The target was serine O-acetyltransferase from Micrococcales, an enzyme of cysteine biosynthesis. The site was a surface made mostly of short strands and loops.

Target sequence: MTSLGDAIRTDYSRIQPGRKYSVLRALDATTTNPGMLATLIYRLQCLLFDRGYRRLAGLARVANNSLTGADILPGSSIGAGLLLPHPNGVVIGHGVRIGSSCTILQGVTIGEKFADGRAPHDYPQIGNGVVIGAGAILLGNLAVGDGASIAANAVVLSDVPANSVVAGSPARIIRTLTSPDFRYEA

The starting minibinder, 69 residues long: MERPLSDDEVVRAFRIITMVAANGDQFSEEELEAAYQLAKQMKAQDPELAELVGVPYEELERLLAERRS

Predicted complex (target, then binder):
């Protein structure tokens, strides 16, 4: 399990590659980088939620949405090294699982397909090193493989293979890497 | 005319271009120019794909123009 400190260090490295990490530098980055602010608040929200401080986690969610435009629900799980270049309009549902080193652009929605409570695990599972283009929508019980790329404004309603590019509404596979050297091993 | 990008190279190029365009302030003019040339090569090679995936040519052009003015 990645500690809070390790996750923040890895998140910071995504916006300041090659720079020495410190807690002070990560906090300073939040004053000018809204994605780092959104990610930091989300990490603190997770800590609160995991320790049973559900009301405080909810307040952190509201603060994050008000300050950055990102709405990342408690109960979601996002690995270290999250990059949100533009957090505005990012919505991530409470059952969503996302791996490490993912990049999520503005206006991306990841959540359940039917908001009626019919399927208790009706949420996407996103692998490692995935890039999700602006305005993409990922809904329902689907898996996105490691190293996949989701094109801008794609509507993803079914599984995406590892190391593939998908695009369109509904999304379809456009290209898949043929070399195993680009595959992420989880 | 340069050799066409393989499918692997196209995927890698898309990821690089997206990262550079989204985080332009963190990249040198040289890196922005390299990303822009890669984007132009993708468009020349497969314009339907470039359009479909939303390669950010105009954003890269704008970033370069700002750096050079």
């Amino acid at each position: 399990m990645t500690s809070l400190g390790d996750a923040i260090r890895t998140d910071y490295s995504r916006i300041q590659p090659g720079r020495k990490y410190s807690v002070l530098r990560a906090l300073d980055a939040t004053t000018t980088n809204p994605g780092m602010l959104a990610t930091l608040i989300y990490r603190l929200q997770c800590l609160l939620f995991d320790r049973g401080y559900r009301r405080l986690a909810g307040l952190a969610r509201v603060a994050n949405n008000s300050l950055t435009g990102a709405d990342i629900l408690p109960g979601s799980s996002i690995g270290a090294g999250l990059l949100l270049p533009h957090p505005n309009g990012v919505v991530i549902g409470h059952g969503v699982r996302i791996g490490s080193s993912c990049t999520i652009l503005q206006g991306v929605t990841i959540g359940e397909k039917f908001a009626d409570g019919r399927a208790p695990h009706d949420y996407p599972q996103i692998g490692n090193g995935v890039v999700i283009g602006a305005g993409a929508i990922l809904l329902g019980n689907l898996a996105v493989g490691d190293g996949a790329s989701i094109a801008a404004n794609a509507v993803v309603l079914s599984d995406v293979p590892a190391n593939s590019v998908v695009a369109g509404s509904p999304a379809r596979i456009i290209r898949t890497l043929t070399s195993p050297d680009f595959r992420y091993e989880a | 005319m340069e050799r066409p990008l393989s499918d692997d190279e196209v995927v890698r190029a898309f990821r690089i271009i997206t990262m550079v365009a989204a985080n332009g302030d963190q990249f040198s003019e040289e890196e922005l120019e390299a990303a822009y040339q890669l984007a132009k090569q993708m468009k020349a090679q497969d314009p339907e794909l470039a359009e479909l995936v939303g390669v950010p040519y105009e954003e890269l052009e704008r970033l370069l123009a700002e750096r050079r003015s």

All structures and binding outcomes here were predicted by a model, and none was measured in an experiment.

At the start, the binder's first helix lay across the site, with its third helix alongside. Each candidate carried edits to the best binder so far, which we will call the reference.

The first candidate changed arginine 15 to valine. From the first helix, the arginine had hydrogen-bonded to the target's Ser149 and the backbone of Gly129, Gly147 and Ala148. Predicted binding was weaker, and the model could not place the binder reliably. Valine's short, nonpolar side chain probably left those bonds unreplaced.

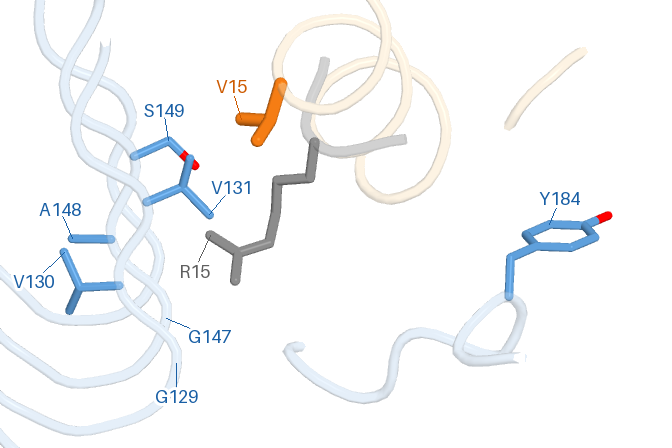
Arginine 15 to valine, with the old side chain gray, the new one orange, and target residues including Gly129, Gly147 and Ser149 blue. These views use one predicted model apiece and draw its polar contacts as dashes; only those that persist from model to model count as bonds in the text.

Next came phenylalanine 27 to lysine, at a loop position with no lasting target contact. The candidate ranked higher and became the reference. Lysine also stayed free of the target, although binder Ala22 gained contact with target Leu105. A charged residue may have suited an exposed loop better.

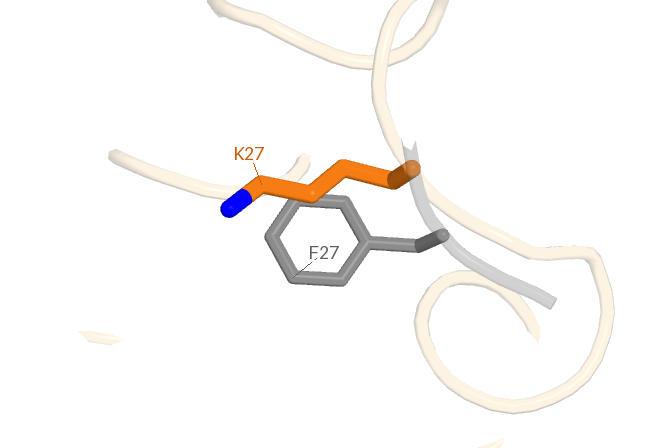
Phenylalanine 27 to lysine, with no target residue near enough to show.

Three edits then came together: arginine 12 to asparagine, asparagine 23 to glycine and leucine 49 to alanine. Arg12 had rested on target Phe182, Asn23 had grazed target Arg14 and Leu83, and Leu49, in the third helix, had met target Ile174. By the model, this candidate was less likely to bind, and its position was uncertain. Lost packing or a helix loosened by glycine could have contributed.

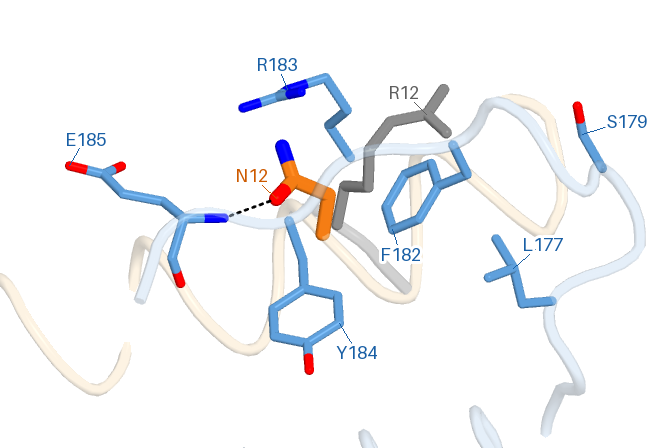
Arginine 12 to asparagine, near target Leu177, Phe182 and Tyr184.

Valine 11 to leucine altered a first-helix residue nestled among the target's Val165, Arg175 and Leu177. Predicted binding was much weaker, with no dependable bound arrangement. Both residues are hydrophobic, so leucine's extra length or different branching was the likely trouble.

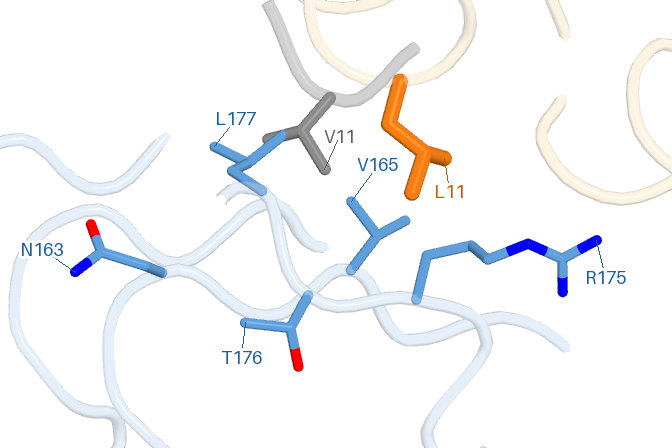
Valine 11 to leucine, among target Val165, Arg175 and Leu177.

Another candidate combined isoleucine 16 to leucine, asparagine 23 to leucine and lysine 27 to methionine. Only Asn23 had reached the target, brushing Arg14 and Leu83. The combination ranked far lower, and the model settled on no clear complex. Those sparse contacts did not explain the drop.

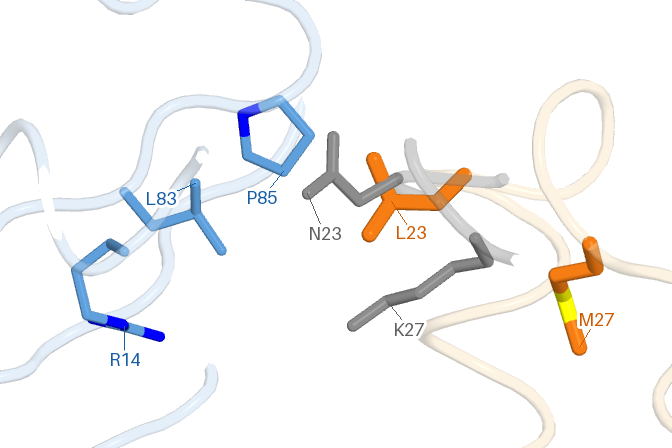
Asparagine 23 to leucine and lysine 27 to methionine, with target Arg14, Leu83 and Pro85.

Asparagine 23 to leucine was then tried alone, starting from the same glancing contacts. The modelled interface improved, and the edit was kept. Leu23 lay against target Leu83 and Pro85, a nonpolar patch that probably suited it better than an amide. The previous drop therefore seemed to involve one or both accompanying edits.

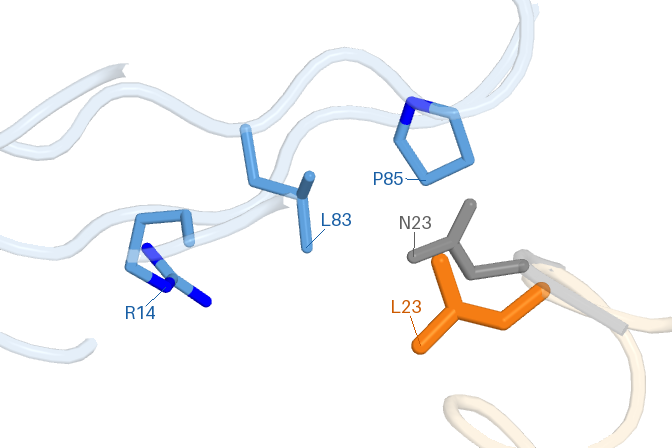
Asparagine 23 to leucine, beside target Arg14, Leu83 and Pro85.

Next door, alanine 22 to glutamine replaced a residue that touched target Pro85 and Leu105 and hydrogen-bonded through its backbone to target His86. This edit was expected to reduce affinity sharply. Yet glutamine kept those contacts and added a hydrogen bond to His86, so the contacts alone gave no explanation. Perhaps confining a long polar side chain cost more than the bond repaid.

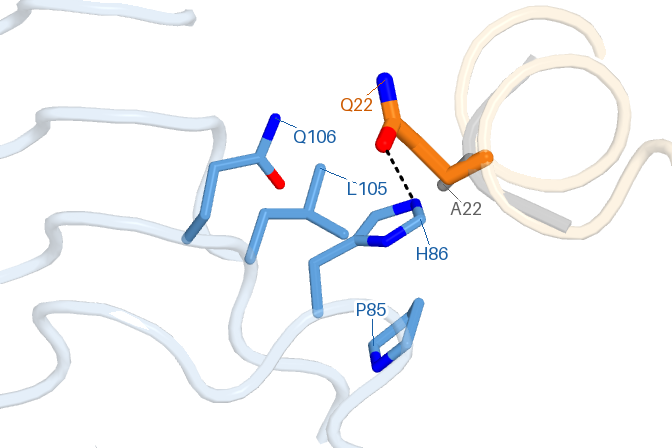
Alanine 22 to glutamine, with target Pro85, His86 and Leu105.

Phenylalanine 14 to serine changed a first-helix residue that covered the target's Ser149, Ala151 and Val165. The model judged this candidate far less likely to bind and gave it no trustworthy placement. Small, polar serine presumably could not replace the ring's broad packing surface.

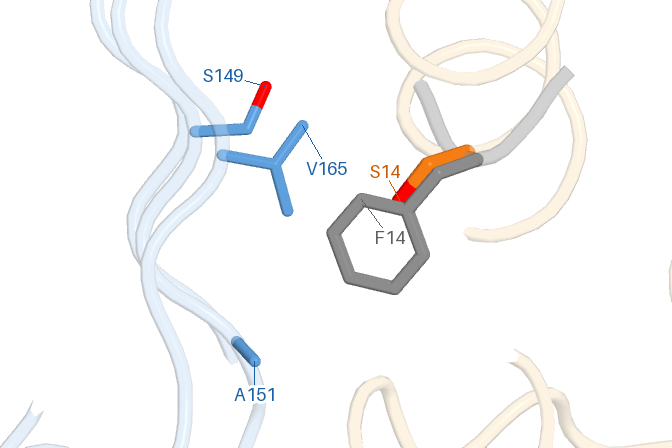
Phenylalanine 14 to serine, facing target Ser149, Ala151 and Val165.

The same helix then received isoleucine 16 to glutamate, threonine 18 to valine and leucine 23 to methionine. Ile16 had no regular partner, Thr18 had skimmed target Leu105 and Val131, and Leu23 had sat on target Leu83 and Pro85. Predicted binding was stronger, and all three edits entered the reference. The contacts were essentially unchanged. Glutamate may have suited solvent, and valine its nonpolar neighbours, but neither was tested alone.

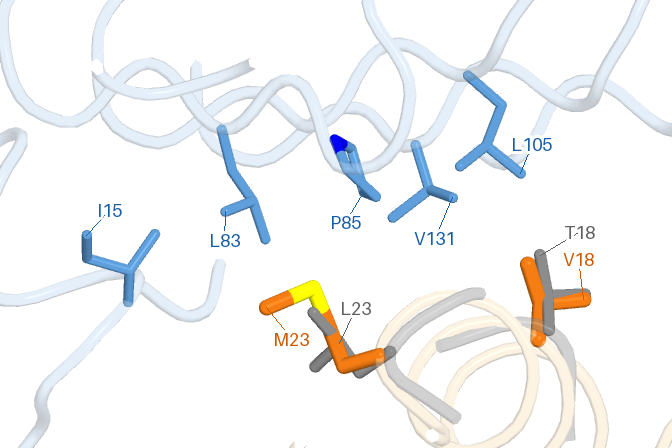
Leucine 23 to methionine and threonine 18 to valine, with target Leu83, Pro85, Leu105 and Val131.

Valine 11 to tryptophan, arginine 12 to methionine and arginine 15 to tyrosine followed. Val11 had fitted among target Val165, Arg175 and Leu177, Arg12 had touched target Leu177 and paired with Asp181, and Arg15 had held its hydrogen bonds. The candidate ranked far lower and could not be docked with confidence. Crowding at position 11 and lost bonds at 15 would both fit the earlier single edits.

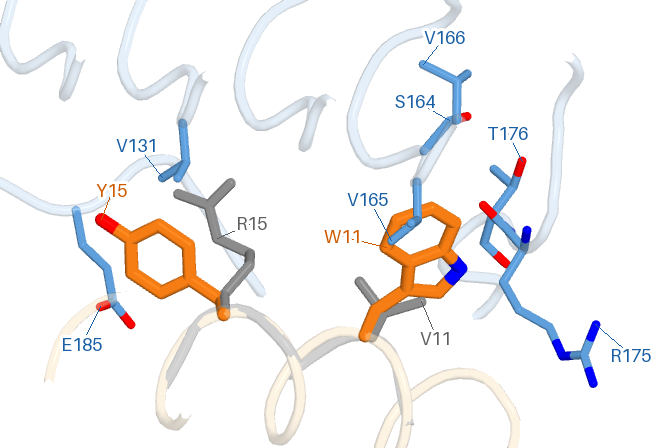
Valine 11 to tryptophan and arginine 15 to tyrosine, laid onto the reference's pose near target Val131, Val165 and Arg175.

Then came valine 20 to alanine, methionine 23 to leucine and, in the third helix, leucine 63 to glutamine. Only Met23 had consistently met the target, at Leu83 and Pro85. The modelled interface deteriorated. Leu23 kept both contacts, while binder Arg15 gained target Val131 and binder Arg12 lost target Leu177. The edits at 20 and 63 might have disturbed the binder's own packing.

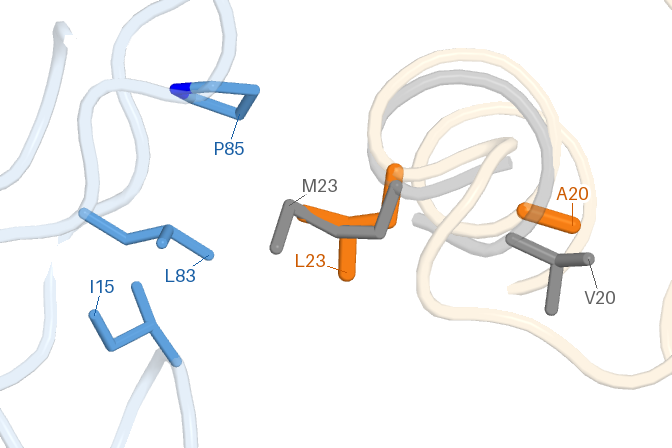
Methionine 23 to leucine and valine 20 to alanine, with target Ile15, Leu83 and Pro85.

Lysine 43 to methionine fell in the second helix, where lysine had no stable target partner. The edit was expected to enhance affinity and was carried forward. Methionine had no such partner either, but binder Val10, Val11 and Arg15 gained contacts with target Arg175, Thr176 and Tyr184, respectively. Binder Leu49 and Leu52 left target Ile174, and Leu52 also left target Ala167. The benefit was probably indirect, perhaps through a shift of the helices.

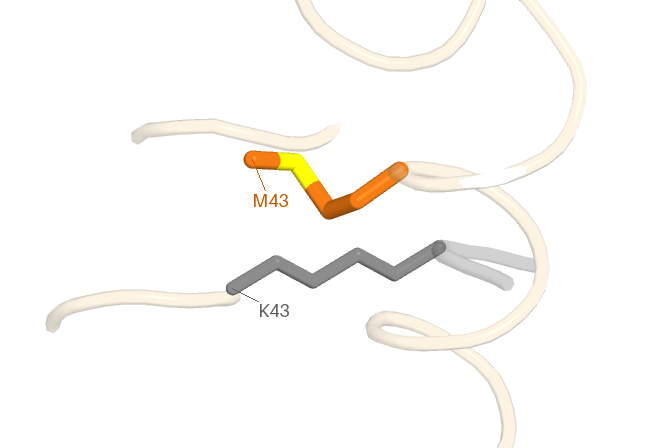
Lysine 43 to methionine, with no target residue close enough to draw.

Valine 18 to tryptophan replaced a residue that by now leaned on target Val131. Predicted binding became much weaker. The ring reached target Leu105, Gly133, Ala134 and Ala152, while binder Asp8 lost a hydrogen bond to target Ser179. Despite its wider reach, tryptophan may have been too bulky for the helix to seat well.

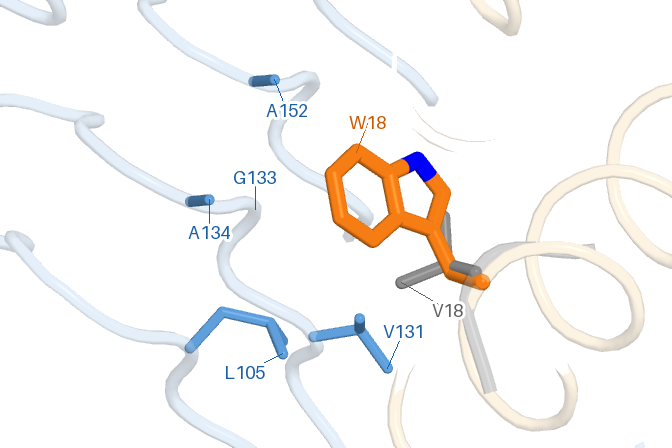
Valine 18 to tryptophan, among target Leu105, Val131, Ala134 and Ala152.

Methionine 23 to leucine was then made alone, where methionine had been touching target Pro85. The candidate ranked about the same, so the reference stood. Leucine met both Leu83 and Pro85, and the same Asp8 bond disappeared. Either hydrophobic side chain apparently served this patch.

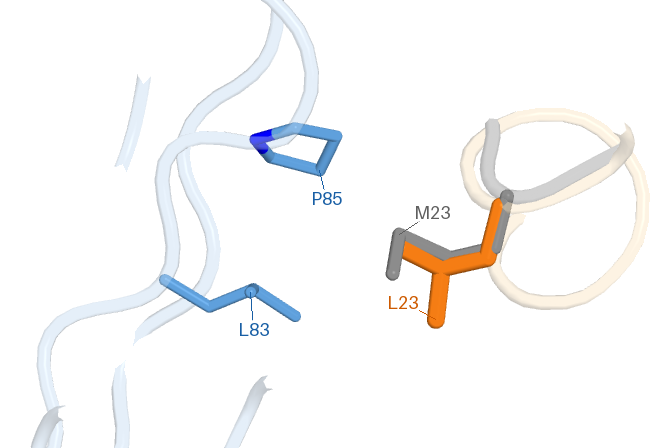
Methionine 23 to leucine, against target Leu83 and Pro85.

Glutamate 51 to serine changed a third-helix residue that formed a salt bridge with target Arg172. Predicted binding hardly moved, and the edit was not kept. Serine found no lasting contact, and the Asp8 bond was again absent, but binder Glu48 paired with Arg172, possibly compensating.

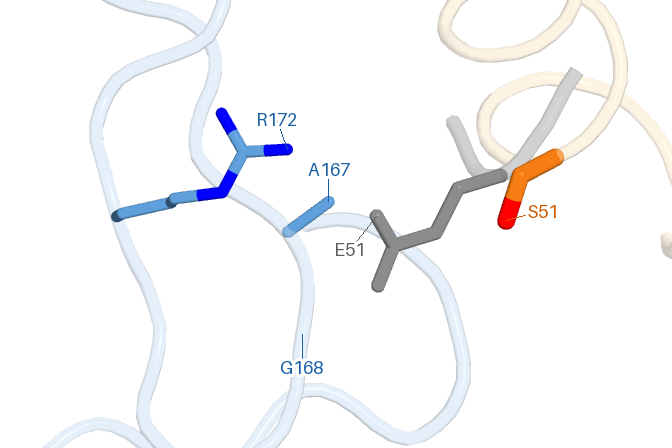
Glutamate 51 to serine, near target Ala167, Gly168 and Arg172.

Another candidate joined arginine 12 to leucine, aspartate 46 to glutamate and glutamate 48 to glutamine. Arg12 had paired with target Asp181. Asp46, in a loop, and Glu48 had both paired with target Arg175, and Glu48 had also touched target Ile174. By the model, binding was about equally likely, and the reference stayed. Leu12 rested on target Leu177 and Phe182, Glu46 kept its salt bridge, and Gln48 retained Ile174 while hydrogen-bonding to Arg175. The Asp8 bond and Arg15's contact with target Tyr184 were lost. New packing may have balanced the losses.

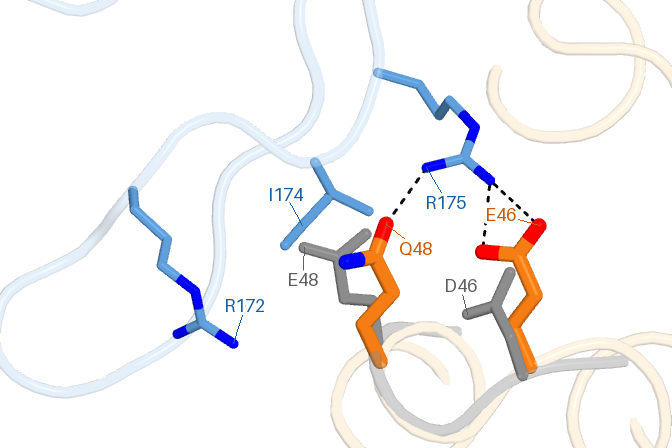
Glutamate 48 to glutamine and aspartate 46 to glutamate, with target Arg172, Ile174 and Arg175.

The best design thus carried isoleucine 16 to glutamate, threonine 18 to valine, asparagine 23 to methionine, phenylalanine 27 to lysine and lysine 43 to methionine. It ranked far higher than the start, and its interface was predicted with confidence.

Its sequence: MERPLSDDEVVRAFREIVMVAAMGDQKSEEELEAAYQLAKQMMAQDPELAELVGVPYEELERLLAERRS

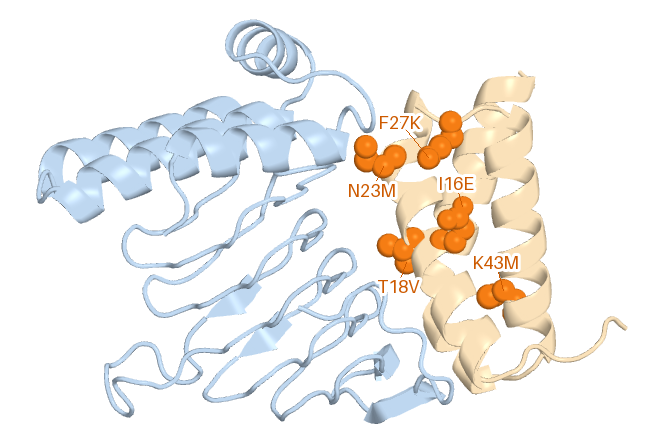
The whole final complex, with the target pale blue, the binder pale orange and the side chains that differ from the start as orange spheres.

So what did this target want from a binder? The predictions favored a first helix with compact Val11 against target Val165, Arg175 and Leu177, a broad ring at 14, and Arg15 bonding to the target's backbone. They also favored alanine at 22, a modest side chain such as valine at 18, and leucine or methionine at 23 beside target Pro85. Binder Asp7 and Asp8 supplied polar contacts, though neither was edited. Acidic residues faced target Arg172 and Arg175, but individual salt bridges at binder positions 12, 48 and 51 appeared replaceable. Away from the interface, lysine at 27 and methionine at 43 were preferred. The predictions disfavored the larger residues tried at 11 and 22, tryptophan at 18, and the smaller residues tried at 14 and 15.